The starting design was a 75-residue helical minibinder that lay with its third helix across a bacterial methylmalonyl-CoA epimerase.

Target sequence: MADRPRIAHVGIAVPDIDAALAFYRDVLGLSPGPPEQADGAIIVSLPFGDSEVELLAPLAPDGPIARFLERRGPGIHHLCYRVPDLDAALATCRAAGYRLVDEVPRAGAGGRRIAFIHPKATAGILLELTE

Starting binder sequence: RPPKTIEEILEDFADEVGMQEQFRPKVAAEILADFAAEHPDPDDAEAFEEWMEENENVYMGFFIALYIGEEAANQ

Modelled complex:
């Protein structure tokens, strides 16, 4: 295999994108992408080396990000790993007995194929795979 | 104050994470099965409440994954 898995992005839930952007833009010098809407969130992506930081803010006051913030406060929402072959990675997960949320890949942001691992298998971390 | 029942603890959790009705039976079933596998008395509401406080991030994450999947399928 020529490729190895990498971190695709870290999703961070925040109450206010503009406030959260100050550190990444002004201290770290990162260039934020345009705001997008997906998965019940306003998303601003920040290229960060070979990876991205995704800031996730509530799209609606009763949506999933708002509820996450009420329950957990601001913080890491999910991790996403890019793998060379998502179908193969899921087959390996099943063979090793890892619980899956998605048994087969589905469409994610930007048309990428994604699948979630069950957080019971990952110490409570919401973990997304993409290719 | 009187202790919550297991049913009340599950309802409170689902309400707090904003879980729509279509997800509640599946998430509750997984919570209860996991608790029963880890504890000798699956009807012990006090133990369940404590366990749930330690594990709610797991099931919030499971719900979020189900929610995102349904959103993508409806796009």
């Amino acid at each position: 295999m020529a490729d190895r898995p990498r971190i695709a992005h870290v999703g961070i839930a925040v109450p206010d994108i503009d406030a959260a952007l100050a550190f990444y833009r002004d201290v770290l010098g990162l260039s934020p992408g345009p705001p997008e809407q997906a998965d019940g969130a306003i998303i601003v992506s920040l290229p960060f080396g070979d990876s991205e930081v995704e800031l996730l803010a509530p799209l609606a006051p009763d949506g999933p990000i708002a509820r996450f913030l009420e329950r957990r406060g601001p913080g890491i929402h999910h991790l996403c790993y890019r793998v060379p072959d998502l179908d193969a990675a899921l087959a390996t997960c099943r063979a090793a007995g890892y619980r899956l949320v998605d048994e087969v890949p589905r469409a994610g942001a930007g048309g990428r194929r994604i699948a979630f691992i069950h957080p019971k298998a990952t110490a409570g971390i919401l973990l997304e795979l993409t290719e | 104050r009187p202790p919550k029942t297991i049913e009340e603890i599950l309802e409170d959790f689902a309400d707090e994470v904003g879980m729509q009705e279509q997800f509640r039976p599946k998430v509750a079933a997984e919570i209860l099965a996991d608790f029963a596998a880890e504890h000798p008395d699956p009807d012990d509401a006090e133990a369940f409440e404590e366990w749930m406080e330690e594990n709610e991030n797991v099931y919030m994450g499971f719900f979020i994954a189900l929610y995102i999947g349904e959103e993508a399928a409806n796009q």

Nonpolar side chains on helix 3 covered target P64, F68, V101, F116, P119 and L126, while acidic residues from all three helices paired with target R71, R99 and K120. The structures were modeled, so every effect on binding is a prediction and not a measurement.

The first step was M60→E in helix 3, where the methionine rested against target F68, R71 and R72. Predicted affinity increased greatly, and the variant became the running best. The glutamate formed salt bridges with both arginines, suggesting that charge pairing was worth more here than nonpolar contact.

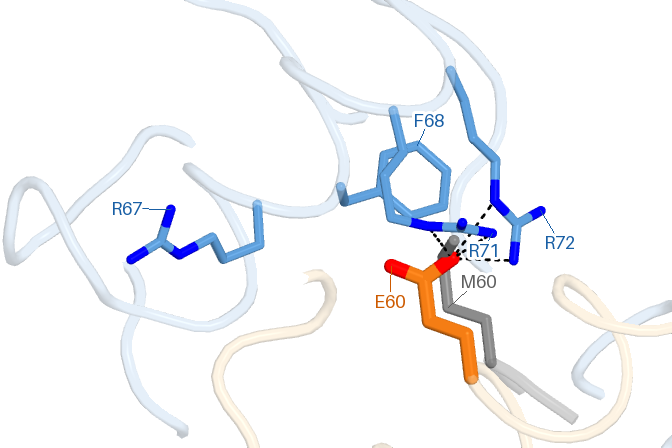
M60→E, with the old side chain gray, the new one orange and target R67, F68, R71 and R72 blue. In every panel, a dashed line is a polar contact in that particular model; the description keeps to bonds found in a majority of the models.

F63→Y added a hydroxyl to a helix 3 ring that had no consistent contact with the target. It was predicted to be harmless but was not kept. The tyrosine found no partner either, which probably explains the lack of effect.

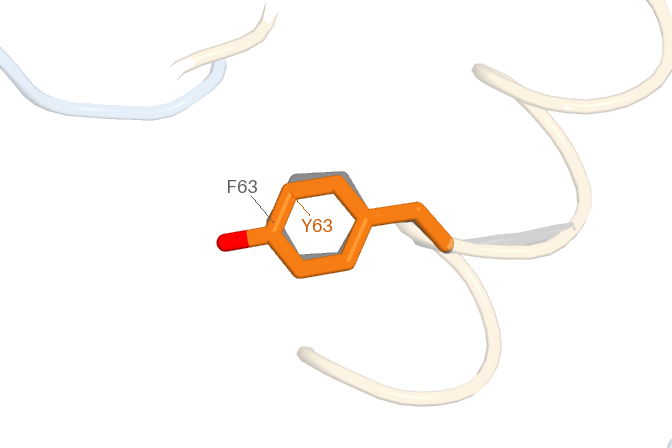
F63→Y, with no target residue near enough to draw.

In Y59→E + A65→L, the tyrosine grazed target H118 and K120, and the alanine sat against target V101 and F116. The pair was computed to be strongly unfavorable. No reliable binding geometry emerged; leucine may have been too large for the alanine's space, although the two effects could not be separated.

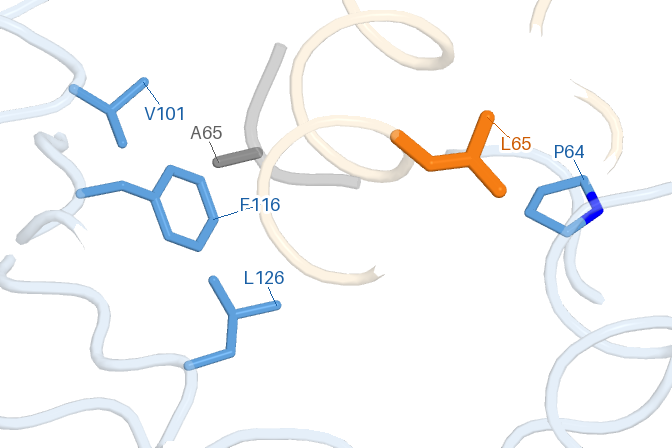
A65→L overlaid on the earlier design's pose, with target P64, V101, F116 and L126.

E30→D + D34→N + E60→D altered both helix 2 partners of target R99 and the glutamate bridging target R71 and R72. This variant was predicted to bind far worse. Binder D30 preserved its contacts, but N34 offered only a hydrogen bond and D60 bridged only target R71, so weakened charge pairing was the likely cause.

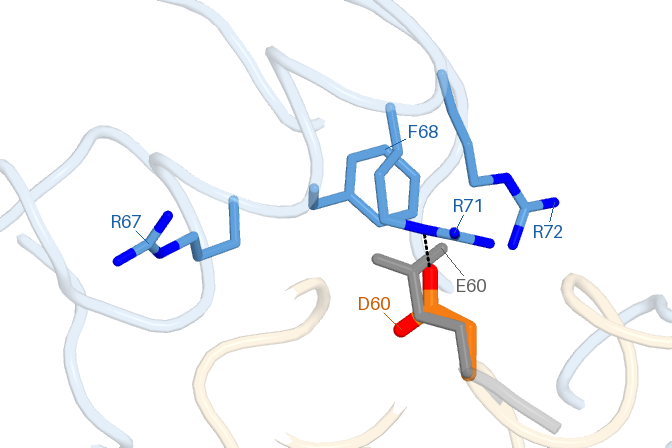
E60→D beside target R67, F68, R71 and R72.

E60→R + E71→L replaced the same bridging glutamate and another that lay near the like charge of target D39. Predicted affinity decreased sharply. The binder could not be placed with confidence, plausibly because its new arginine was repelled by those of the target.

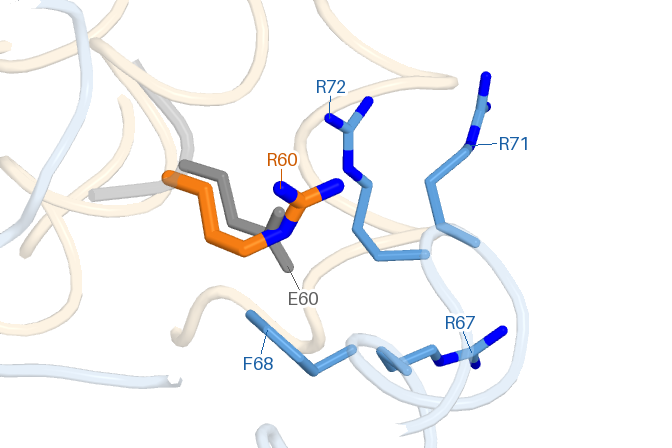
E60→R with target R67, F68, R71 and R72.

D15→W + G18→Y + N57→Y put aromatic rings at two positions skimming target R67 and at an asparagine hydrogen-bonded to target R71 and R72. Together they were predicted to be very harmful. Binder W15 and Y18 gained nothing, while Y57 lay against target R72 and G124 without the hydrogen bonds, whose loss may have contributed.

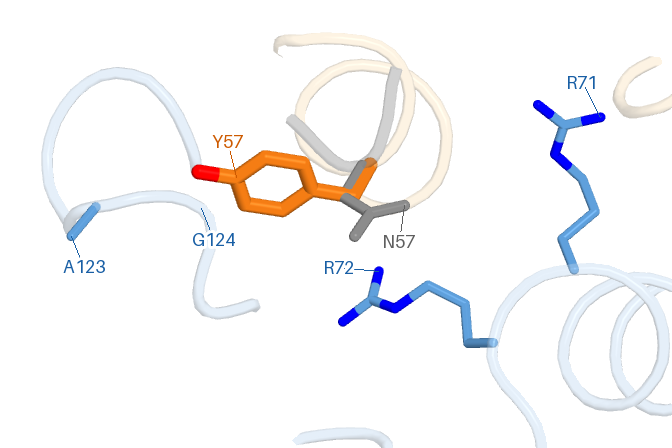
N57→Y among target R71, R72, A123 and G124.

E16→Q neutralized a helix 1 residue that, in the running best, only brushed target R67 and R71. Predicted affinity was essentially unchanged, and the glutamate stayed. The glutamine was equally peripheral, implying that this charge mattered little.

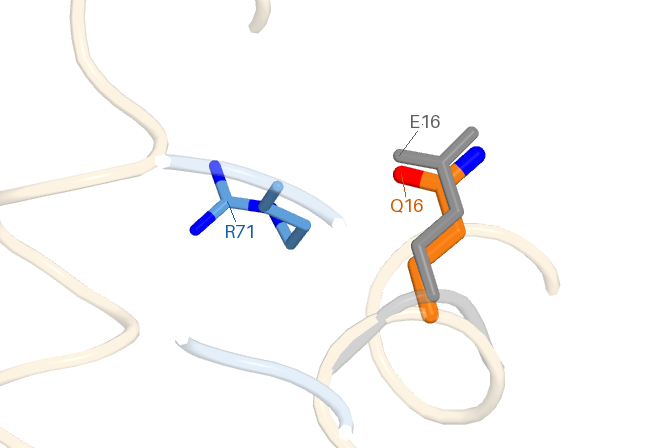
E16→Q near target R71.

E60→K + E71→F returned to the glutamate paired with target R71 and R72 and the one beside target D39. The computed effect was highly unfavorable. No dependable pose was found, consistent with a positive side chain being unwelcome at binder position 60, though the phenylalanine could share responsibility.

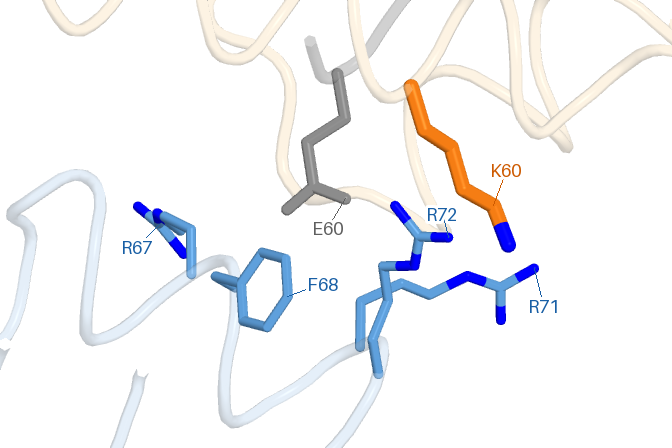
E60→K with target R67, F68, R71 and R72.

In E30→D + F62→Y, the glutamate engaged target R99 and H118, and the phenylalanine covered target V101 and H118. The variant was predicted to bind better, and both substitutions were carried forward. Each new residue kept the old contacts, and binder Y59 settled against target H118. A closer fit is possible, but the contacts did not clearly explain the gain.

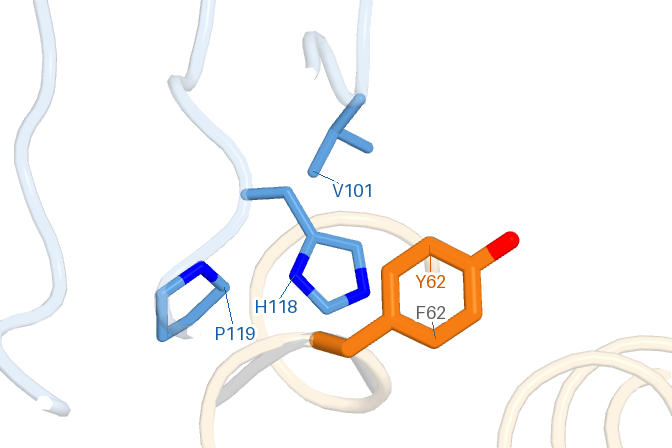
F62→Y beside target V101, H118 and P119.

E16→I + E38→R changed the glutamate at the fringe of target R67 and R71 and a helix 2 glutamate paired with target K120. Predicted affinity decreased. The isoleucine leaned on target R71, but the arginine put a positive charge beside target K120, the more likely liability.

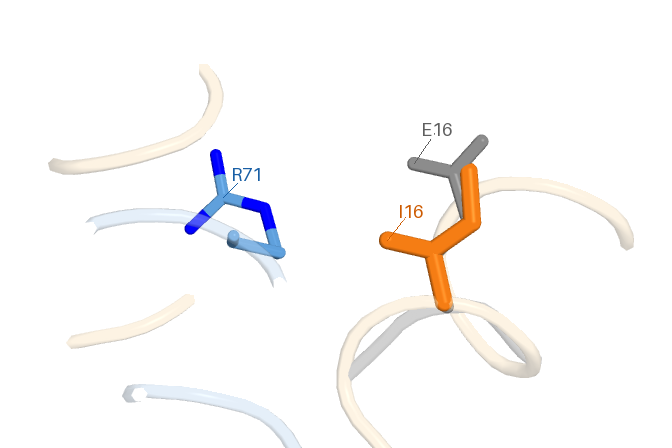
E16→I near target R71.

G61→D added a side chain where helix 3 made only glancing contact with target R72, P119 and L126. It was computed to be neutral and was not adopted. The aspartate bridged to that arginine and touched both nonpolar residues; the cost of partly burying a charge may have canceled these gains.

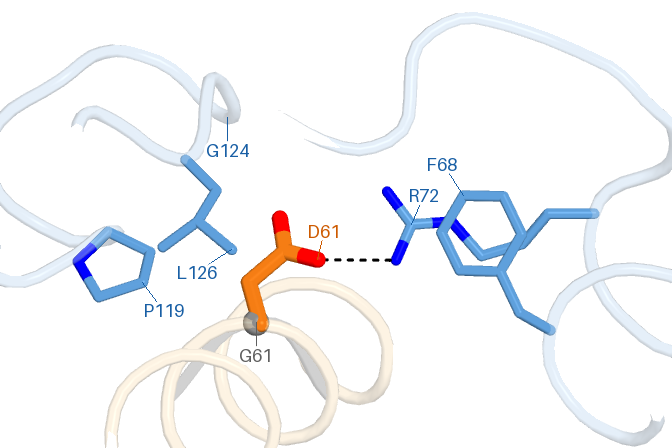
G61→D among target F68, R72, P119, G124 and L126.

E16→D + I64→L shortened the acid near target R67 and R71 and reshaped a side chain resting on target H77 and L126. With predicted affinity about level, the running best stood. The aspartate remained marginal and the leucine retained target L126, so these conservative changes apparently disturbed little.

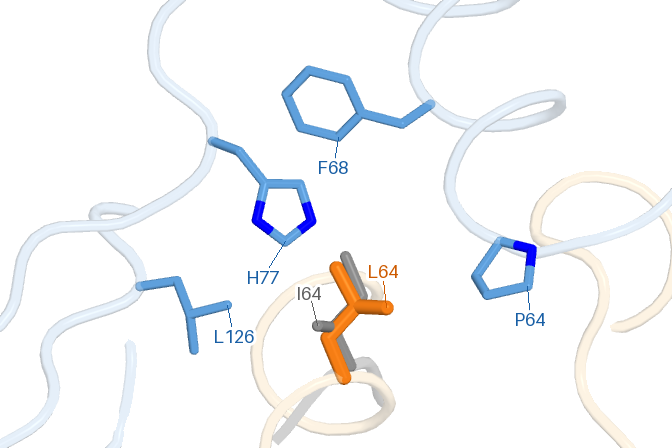
I64→L with target P64, F68, H77 and L126.

V58→D + E60→D replaced a valine lying on target P119 and K120 and the glutamate linking target R71 and R72. The result was predicted to bind much worse. Yet binder D58 gained a salt bridge to target K120, and D60 reached both arginines. The contacts alone did not explain this; desolvating a carboxylate or shortening the reach at position 60 may have been costly.

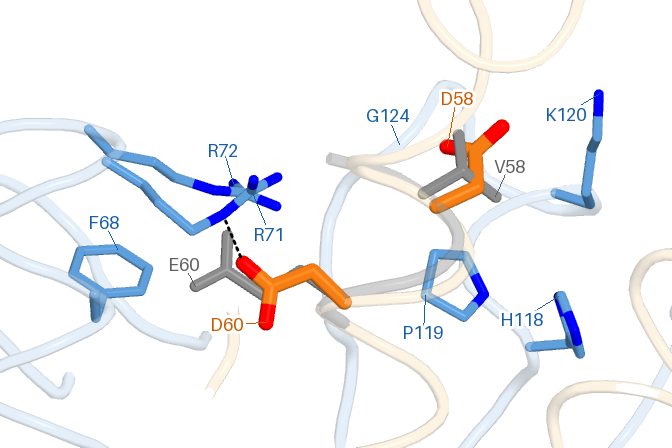
V58→D + E60→D with target F68, R71, R72, H118, P119, K120 and G124.

D43→S + G61→V + Y67→E involved a loop residue without stable contacts, the glycine near target P119 and L126, and a tyrosine against target D39, G40 and P64. The combination was predicted to be helpful and became the running best. Binder S43 stayed unengaged, V61 nestled against target P119 and L126, and E67 paired with target R67. Better packing and the new ion pair plausibly outweighed contacts lost elsewhere with target R71 and K120, though no substitution was tested alone.

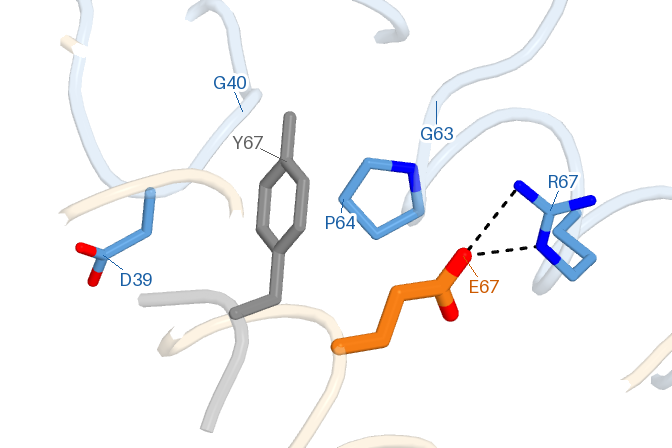
Y67→E among target D39, G40, G63, P64 and R67.

Q20→D + D34→R changed a loop glutamine just within reach of target R67 and an aspartate paired with target R99. A large decrease in predicted affinity followed. Binder D20 had no lasting contact, R34 lay against target K120 instead of R99, and E60 lost its bridge to target R71. The broken ion pairs were probably responsible.

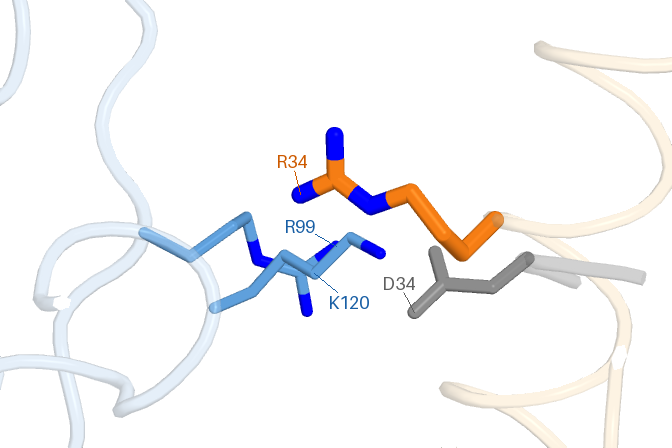
D34→R with target R99 and K120.

A72→Y enlarged a residue near the end of helix 3 that touched target D39. It was computed to be unfavorable. The tyrosine hydrogen-bonded to target D39 and the backbone of target A109, but packing elsewhere against target P64, F68 and R71 was lost, suggesting that the ring displaced the helix.

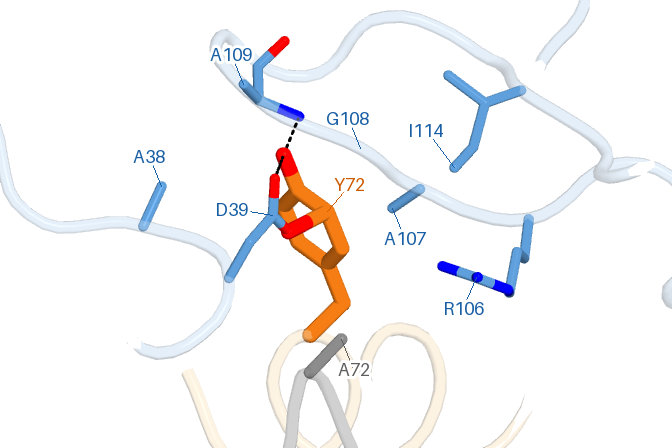
A72→Y among target A38, D39, R106, A107, G108, A109 and I114.

W51→Q + L66→W altered helix 3 residues in faint contact with target K120 and V101, respectively. The pair was predicted to be severely harmful. Neither gained a contact, and binder F63 lost one it had acquired with target R67. So small an interface change explained little, and damage to the binder's own packing was a possibility.

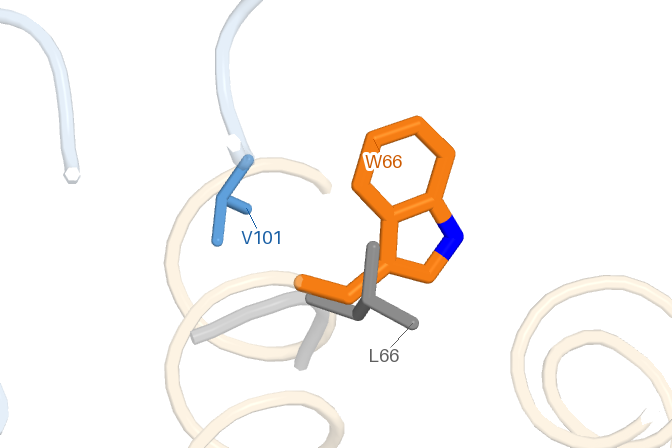
L66→W near target V101.

In I64→H + G69→D, the isoleucine now rested on target F68, and the glycine scarcely reached target R106. Predicted affinity increased, and both were retained. The histidine lay against target P64, F68 and H77 and hydrogen-bonded to the last, while the aspartate paired with target R106 despite the nearby target D102. Either new polar interaction could have supplied the gain.

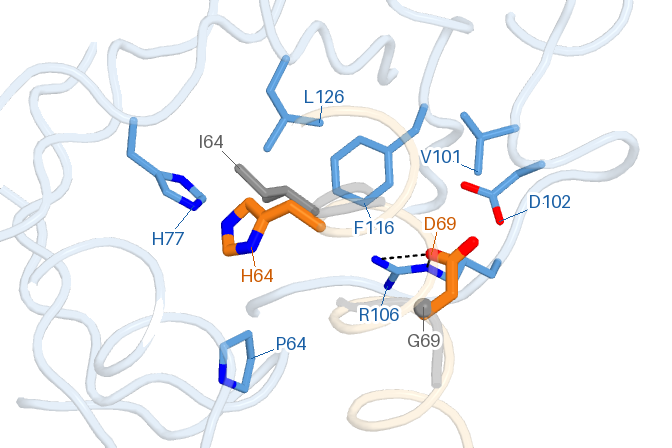
I64→H + G69→D with target P64, H77, V101, D102, R106, F116 and L126.

E60→Q + I68→Y removed the charge facing target R71 and R72 and enlarged a residue seated on target D39, P64 and F116. The variant was predicted to bind far worse. Both salt bridges disappeared, and as the tyrosine met target H77, binder H64 lost its hydrogen bond there. Lost charge and crowding may both have contributed.

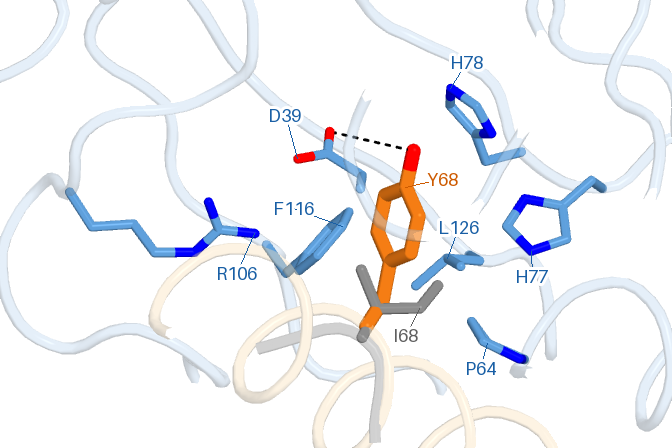
I68→Y among target D39, P64, H77, H78, R106, F116 and L126.

The best design overall carried E30→D + D43→S + M60→E + G61→V + F62→Y + I64→H + Y67→E + G69→D and was predicted to bind far better than the start, in a confidently modeled pose.

Final binder sequence: RPPKTIEEILEDFADEVGMQEQFRPKVAADILADFAAEHPDPSDAEAFEEWMEENENVYEVYFHALEIDEEAANQ

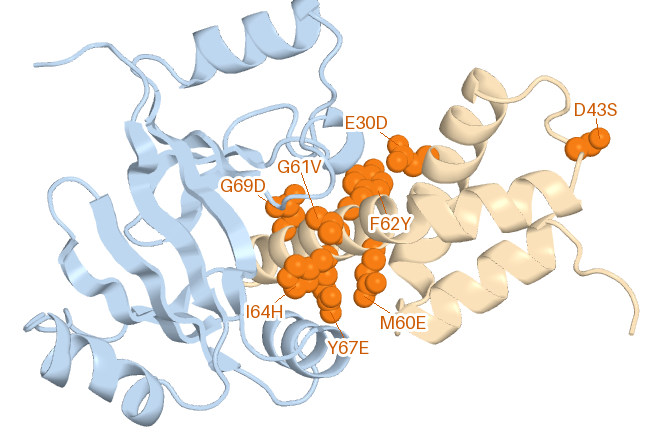
The final complex, with the target pale blue, the binder pale orange and the substituted side chains as orange spheres.

The predictions favored a helix with compact nonpolar contacts, bordered by acids facing the target's basic residues. The clearest preference was glutamate at binder position 60, opposite target R71 and R72. Acids at binder positions 30 and 34 matched target R99, and those at 38, 67 and 69 matched target K120, R67 and R106, respectively. Binder V58, V61, Y62, A65 and I68 covered the nonpolar surface, while N57 and H64 supplied hydrogen bonds. Although mostly drawn from combined substitutions, the predictions argued against shortening the acid at 60, removing or reversing the charge at 34 or 60, reversing it at 38, and adding bulk at 57, 65, 68 or 72, even where a larger residue made new contacts.